User: The target is a transglycosylase SLT domain-containing protein from Pseudomonadota.

Target sequence: MKASPFAALALLALIAGCANNSQPPNVENACAIFDERPHWERAIIRSERKWGAPANVQMAIIWKESSFRPKVRPRKTYFLGIIPTGHISSAYGFSQALDGTWDWYMKETGNSGADRDDFVDSADFVGWYMHKSQDIGIGMHDAYNQYLAYHEGHAGWRRGTWKNKAWLTRVASEVHRKAAEYKRHIDACT

Starting minibinder: QTPPPPRTYAELKALADRIFEMDQDTPEEEAEFNRFMNVAVEAAIRLQREDPTREVNALLYEEED

Backbone model:
């Protein structure tokens, strides 16, 4: 842009729009998400290229963990219904990554300034975690097992801790269904 | 031992509130937690499909300002 004040204002508006990390109004349709948040599409595709993590599986995991909300934590428990006792876990943001898992990601990748309420960092984290799960034999398109390993951790996956949790395998089936839906959306709009 | 299946969002919320109070330290406590979670997850899936405009997962977390 040349030194036009009008052009500078238009550029600032475009930049502010691209930086928006708030939940889109329609998270049920992948194309609607990308139309509303174009920089999220770029982040997902970058993570897919970097880690081999299919876009639809990344999105299904984020959908289940936070519904694409940037600043969510597990509910606090209250003593006597009045006094907050703290959050149930350290899970936070788009990916619901725990503090320890997020620290591992940052140290291993060198992304030392990463934030869990930033979508670019969260998509990169999810792709990285899926890649780690592939190293233990879980296919990158296998949203069901990718989600089980994501939820239970790799040690839990190896021990089969999910086998006693019918509710968790039911949730993993829903993540698999959503990944298939997101794939159909993405195939239709790209 | 098995809680009644919630039929409404309010009943599901009440079940979720009970689940948040449950310990998982012993095998018996873990088994009861899993039984309650089985009922809650099936109800959540049903209620979400009946009204897709309602975010049932919002029962599980808080937003920061």

Reply: Every structure and binding effect discussed here is a computed prediction, not a measurement.

User: What happens with arginine in place of the binder's Asp17, alanine in place of Ile45, glutamate in place of Arg49 and aspartate in place of Glu64?

Reply: Predicted binding is far weaker, with no reliable pose. Asp17, Arg49 and Glu64 originally form salt bridges with the target's Arg75, Glu174 and Arg73, while Ile45 rests against its Arg170 and Glu174. Reversing two charges could create repulsion, but no single change can be blamed.

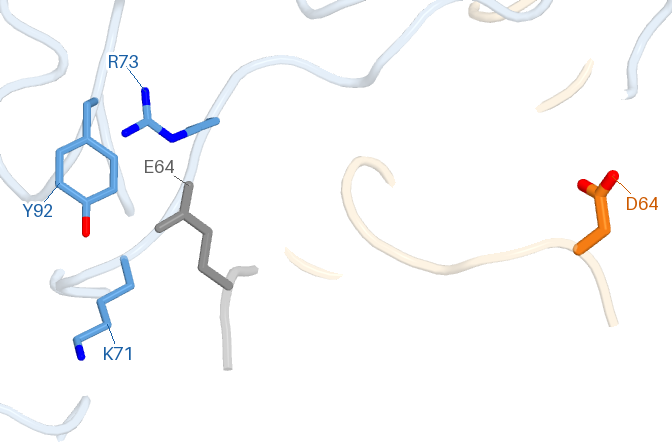
Aspartate in place of Glu64, overlaid on the earlier pose near Lys71, Arg73 and Tyr92, with the old side chain gray, the new one orange and target residues blue. These views use one predicted model apiece and draw its polar contacts as dashes; the discussion ignores those that don't recur across predictions.

User: What about aspartate in place of Asn38 alone?

Reply: This is predicted to destabilize the complex severely, leaving its arrangement uncertain. Asn38 lies against the target's Trp167 and hydrogen-bonds to its backbone. Aspartate is similar in shape but charged and unable to donate a hydrogen bond, which may explain the loss.

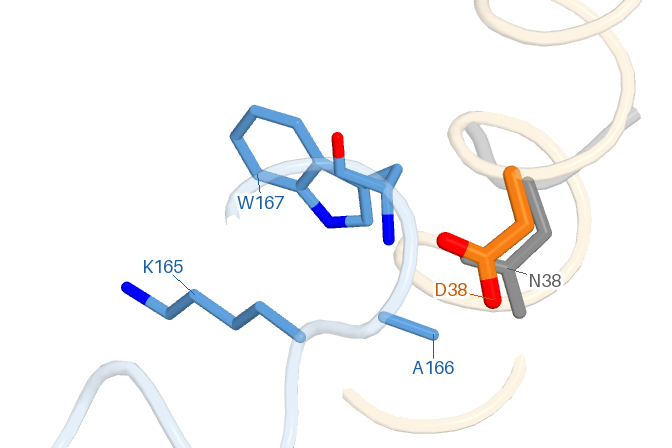
Aspartate in place of Asn38, overlaid on the earlier pose beside the target's Lys165, Ala166 and Trp167.

User: And glutamine in place of Arg49?

Reply: Predicted binding is essentially unchanged. Glutamine gives up the salt bridge to the target's Glu174 but also removes a positive charge near its Arg170 and Arg177, so the effects may cancel. The starting sequence remains the best design so far.

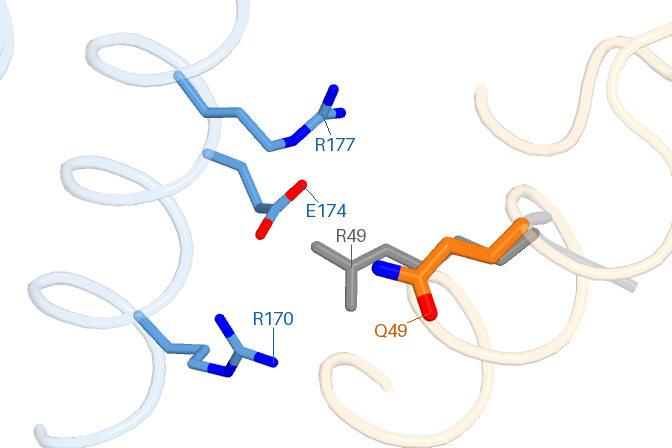
Glutamine in place of Arg49, with the target's Arg170, Glu174 and Arg177.

User: How does a mutant fare with arginine in place of both Glu21 and Glu42, histidine in place of Asn57 and phenylalanine in place of Glu62?

Reply: It is about level by the score and is not kept. The pose shifts: His57 engages the target's Trp63 and Ser67, and Phe62 meets its Glu65, Ser66 and Val72. These gains may offset losing Glu42's salt bridge to the target's Arg170 and Leu60's backbone bond to its Arg75. Position 21 stays clear of the target.

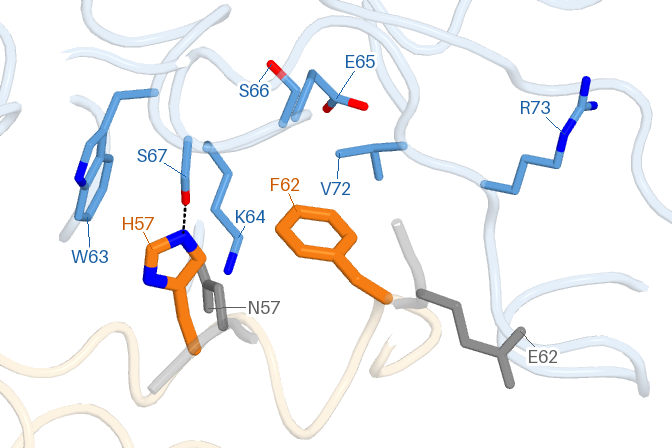
Phenylalanine in place of Glu62 and histidine in place of Asn57 near the target's Trp63, Ser67 and Val72, with the old binder overlaid on the new pose.

User: Suppose tryptophan goes in place of Phe20, Val41 and Glu63, with tyrosine in place of Glu62?

Reply: The modelled interaction gets much weaker, and no dependable pose emerges. Val41 normally fits against the target's Trp167, Arg170 and Val171, Phe20 and Glu62 touch its Arg75, and Glu63 pairs with its Arg69. Larger rings may crowd these sites while sacrificing favorable charge.

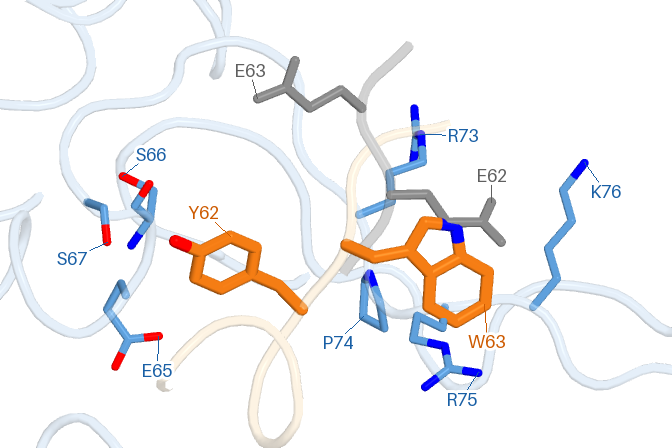
Tyrosine in place of Glu62 and tryptophan in place of Glu63, overlaid on the earlier pose near the target's Arg73, Pro74 and Arg75.

User: What about leucine in place of both Asn38 and Val41, tryptophan in place of Leu60 and aspartate in place of Tyr61?

Reply: These changes are expected to reduce affinity sharply, and the binder cannot be placed reliably. Leucine cannot reproduce Asn38's hydrogen bond to the target's Trp167, and aspartate lacks the ring that Tyr61 lays against its Arg69 and Val72. Either could contribute, as could the added bulk at 41 and 60.

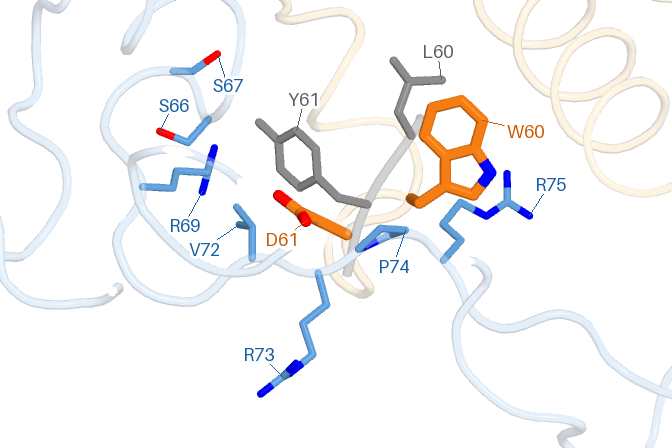
Aspartate in place of Tyr61 and tryptophan in place of Leu60, overlaid on the earlier pose near the target's Arg69, Val72 and Arg75.

User: And threonine in place of Asn34, glutamine in place of both Arg49 and Tyr61, and aspartate in place of Glu63?

Reply: This mutant is far inferior by the score, with no trustworthy pose. Gln49 is tolerated alone, so suspicion falls on the others. They may disturb Asn34's hydrogen bond to the target's Trp167, Tyr61's packing, or Glu63's salt bridge to the target's Arg69.

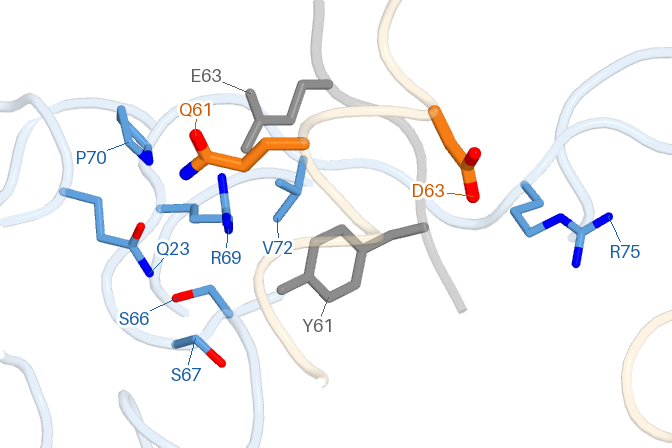
Glutamine in place of Tyr61 and aspartate in place of Glu63, overlaid on the earlier pose near the target's Ser67, Arg69 and Val72.

User: What follows from leucine in place of both Glu30 and Glu64, glutamate in place of Leu59 and lysine in place of Leu60?

Reply: Predicted binding is weaker. The backbone bonds at 59, 60 and 64 survive, but Leu64 trades a salt bridge with the target's Arg73 for packing on its Tyr92. Lys60 also brings positive charge near the target's Lys64, so electrostatics may be responsible.

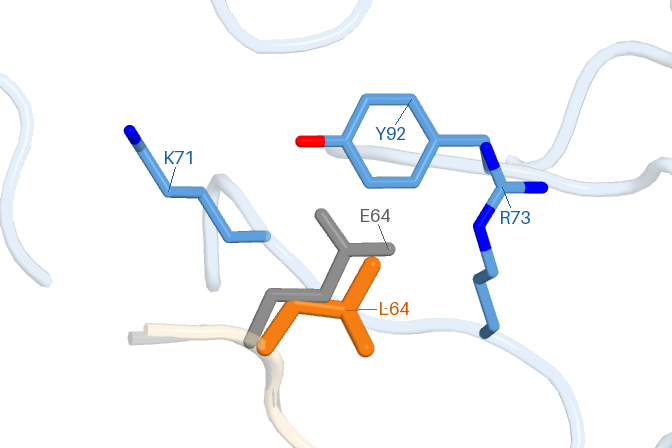
Leucine in place of Glu64, with the target's Lys71, Arg73 and Tyr92.

User: What about just aspartate in place of Glu30?

Reply: The modelled interaction hardly changes, and the mutant is not kept. Neither side chain has a lasting contact with the target at this helical position, and the charge is the same.

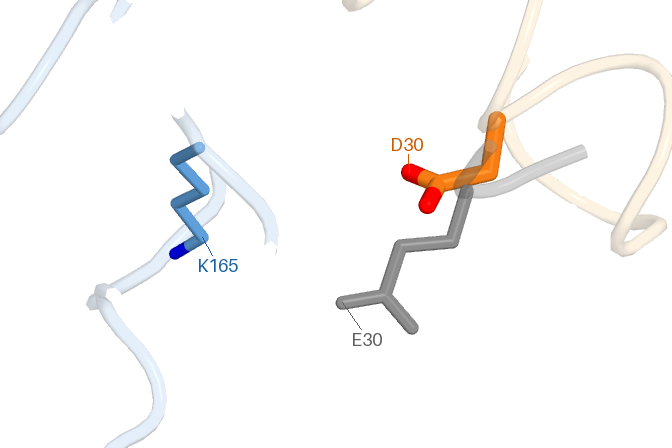
Aspartate in place of Glu30, with the target's Lys165.

User: And leucine in place of Val41, with proline in place of both Arg49 and Glu55?

Reply: They are predicted to destabilize the complex greatly, leaving no well-defined pose. Proline could distort the helix at 49, and at 55 it cannot reproduce glutamate's bonds to the target's Ser67 and Arg69. Leu41 may also fit poorly beside the target's Trp167.

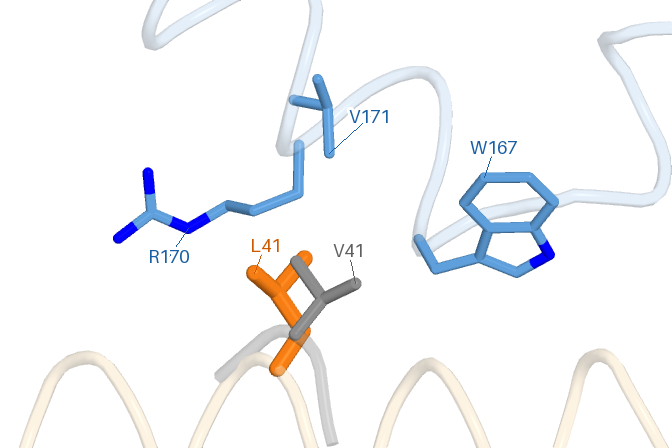
Leucine in place of Val41, overlaid on the earlier pose beside the target's Trp167, Arg170 and Val171.

User: How about tryptophan in place of Tyr9, leucine in place of Asp25, and aspartate in place of both Glu42 and Glu55?

Reply: This is expected to enhance affinity and becomes the best design so far. The shorter acids keep their salt bridges, Asp42 to the target's Arg170 and Asp55 to its Arg69. The binder's Asn57 gains hydrogen bonds to the target's Lys64 backbone and Ser67, suggesting a closer local fit. Positions 9 and 25 make no lasting contact, and the credit cannot be divided.

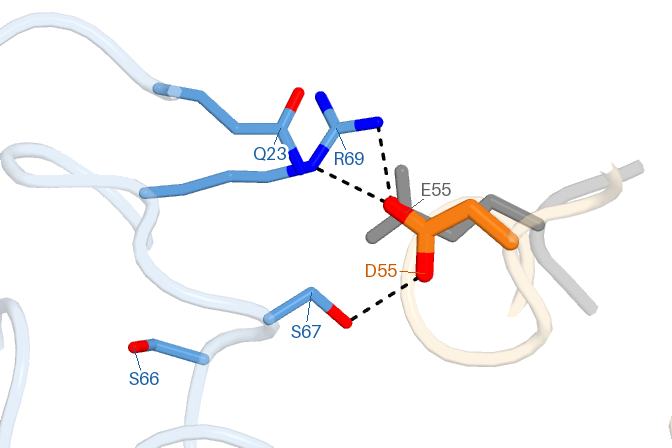
Aspartate in place of Glu55, with the target's Ser66, Ser67 and Arg69.

User: On that design, what about glutamate in place of Asp17, isoleucine in place of Phe20, lysine in place of Arg49 and aspartate in place of Glu64?

Reply: Predicted binding stays about the same, so none is carried forward. Glu17 keeps the salt bridge to the target's Arg75, and Ile20 adds contact with its Thr77. That may balance Lys49 losing the target's Glu174 and Asp64 losing its Arg73.

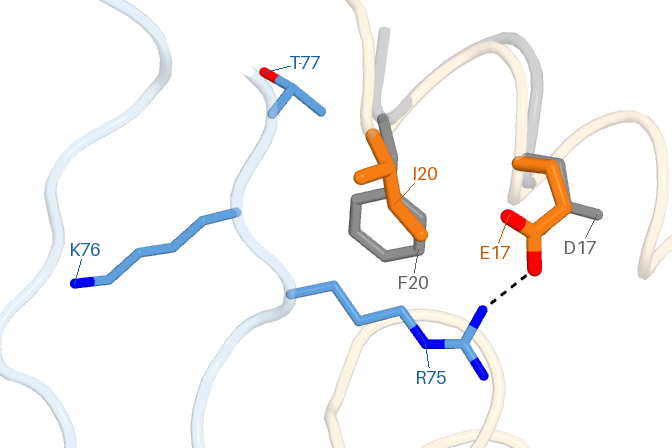
Isoleucine in place of Phe20 and glutamate in place of Asp17, with the target's Arg75, Lys76 and Thr77.

User: And asparagine in place of Phe20, histidine in place of Phe33 and leucine in place of Arg49?

Reply: The modelled interaction gets weaker. Polar Asn20 only grazes the target's Arg75, where phenylalanine packs, which may be the cost. However, His33 also loses a faint contact with the target's Trp167, and Leu49 cannot pair with its Glu174.

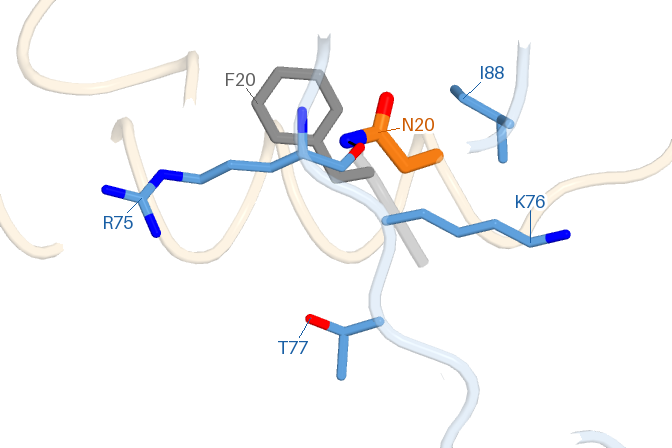
Asparagine in place of Phe20, with the target's Arg75, Lys76, Thr77 and Ile88.

User: What does valine in place of Phe20 do alone?

Reply: It is predicted to stabilize the complex, giving a new best design so far. Valine keeps the packing against the target's Arg75 and adds its Lys76. A compact nonpolar group may sit more easily against the hydrocarbon portions of those side chains.

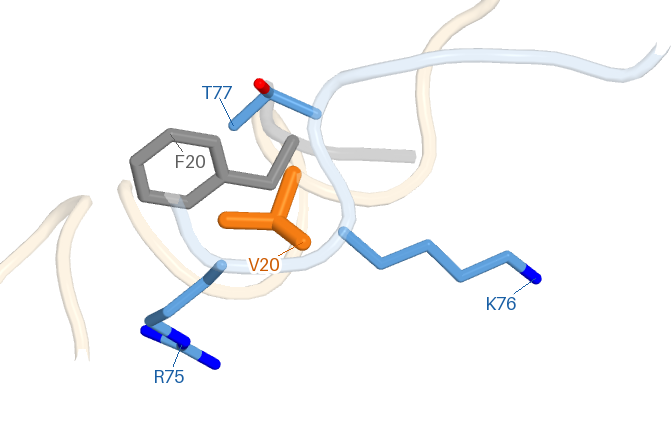
Valine in place of Phe20, with the target's Arg75, Lys76 and Thr77.

User: Building on that, what about valine in place of Asp23, tyrosine in place of Leu25 and leucine in place of Asn57?

Reply: Predicted binding is stronger, and all three changes are kept. Position 57 exchanges hydrogen bonds to the backbone of the target's Trp63 and Lys64 for packing on its Ser66, Arg69 and Val72. Val23 and Tyr25 make no lasting contact, so Leu57 is the likeliest contributor, though it is not tested alone.

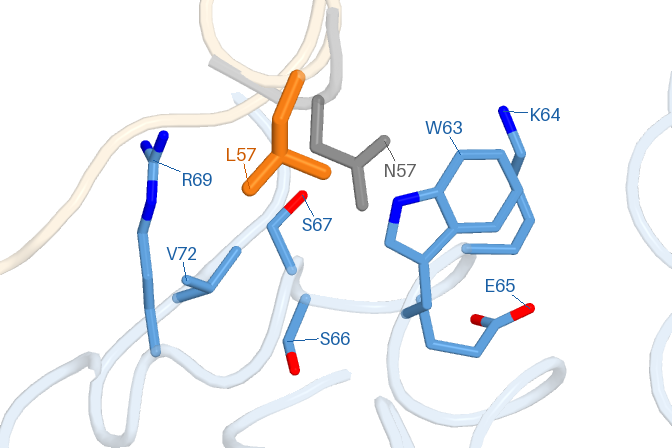
Leucine in place of Asn57, with the target's Trp63, Lys64, Ser66, Arg69 and Val72.

User: Then aspartate in place of both Tyr25 and Glu64, alanine in place of Ile45 and phenylalanine in place of Leu57?

Reply: This mutant is far inferior by the score, and its pose is unresolved. Alanine may lose Ile45's packing on the target's Glu174, Asp64 may fall short of its Arg73, and phenylalanine may overfill Leu57's site.

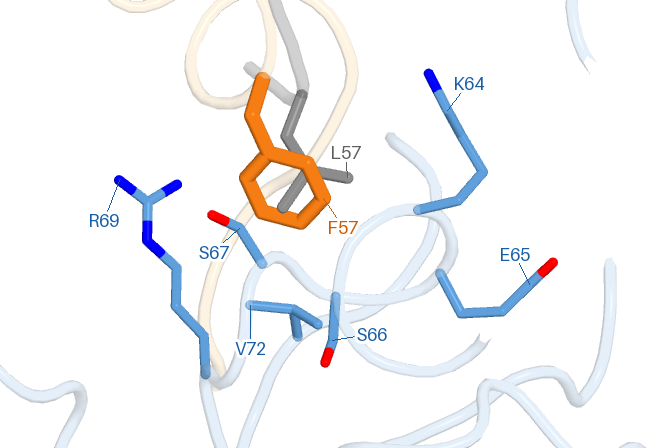
Phenylalanine in place of Leu57, overlaid on the earlier pose near the target's Ser66, Arg69 and Val72.

User: What about isoleucine in place of Glu64 alone?

Reply: It is expected to reduce affinity substantially. Isoleucine keeps the backbone bond to the target's Lys71 and packs on its Arg73 and Tyr92, but the salt bridge disappears. Leu57 also slips off the target's Arg69 and Val72. Asp64 loses that bridge in an earlier mutant with no net penalty, so the bridge alone may not explain the drop.

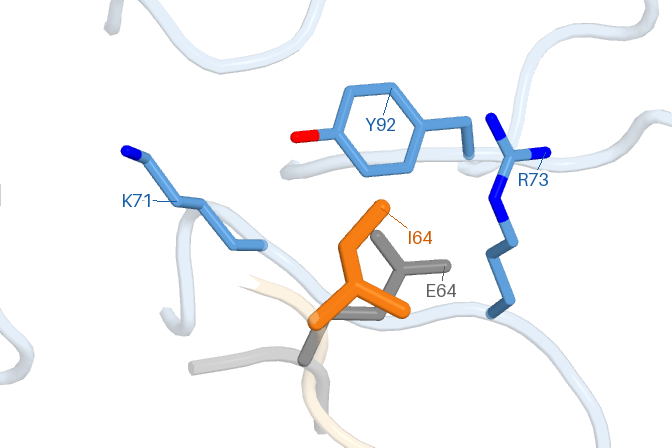
Isoleucine in place of Glu64, with the target's Lys71, Arg73 and Tyr92.

User: Which design is best overall?

Reply: The one carrying Trp9, Val20, Val23, Tyr25, Asp42, Asp55 and Leu57. Its predicted binding is far stronger than the starting design's, and its interface is modelled with confidence.

Final sequence: QTPPPPRTWAELKALADRIVEMVQYTPEEEAEFNRFMNVAVDAAIRLQREDPTRDVLALLYEEED

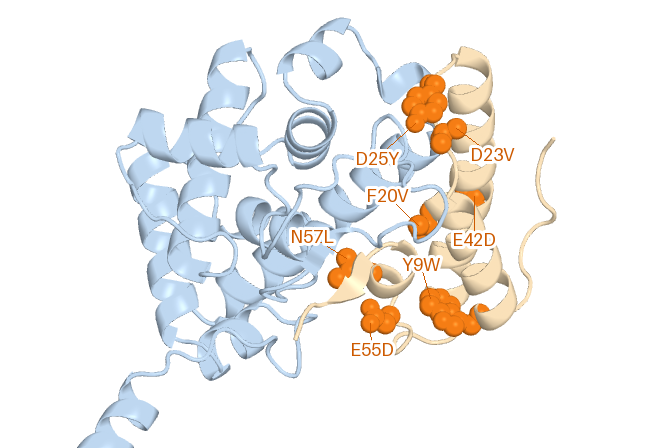
The whole final complex, with the target pale blue, the binder pale orange and side chains that differ from the start as orange spheres.

User: What does this target want from a binder?

Reply: The predictions favor gripping two regions. At the target's Trp167, the binder uses Asn34 and Asn38 for hydrogen bonds and Met37 and Val41 for packing, with Ile45 against the target's nearby Glu174. Along the target's Lys71 to Arg75, binder residues 59, 60, 62 and 64 make backbone hydrogen bonds, while Tyr61 packs alongside.

Acids at binder positions 17, 42, 55 and 64 meet the target's Arg75, Arg170, Arg69 and Arg73, respectively. A compact nonpolar residue is favored at 20, and probably leucine at 57, whereas 30 and 49 tolerate some substitution.

The clearest changes to avoid are aspartate at 38 and isoleucine at 64. Larger side chains at 41, alanine at 45 and loss of the ring at 61 also look unfavorable, though they appear only alongside other changes.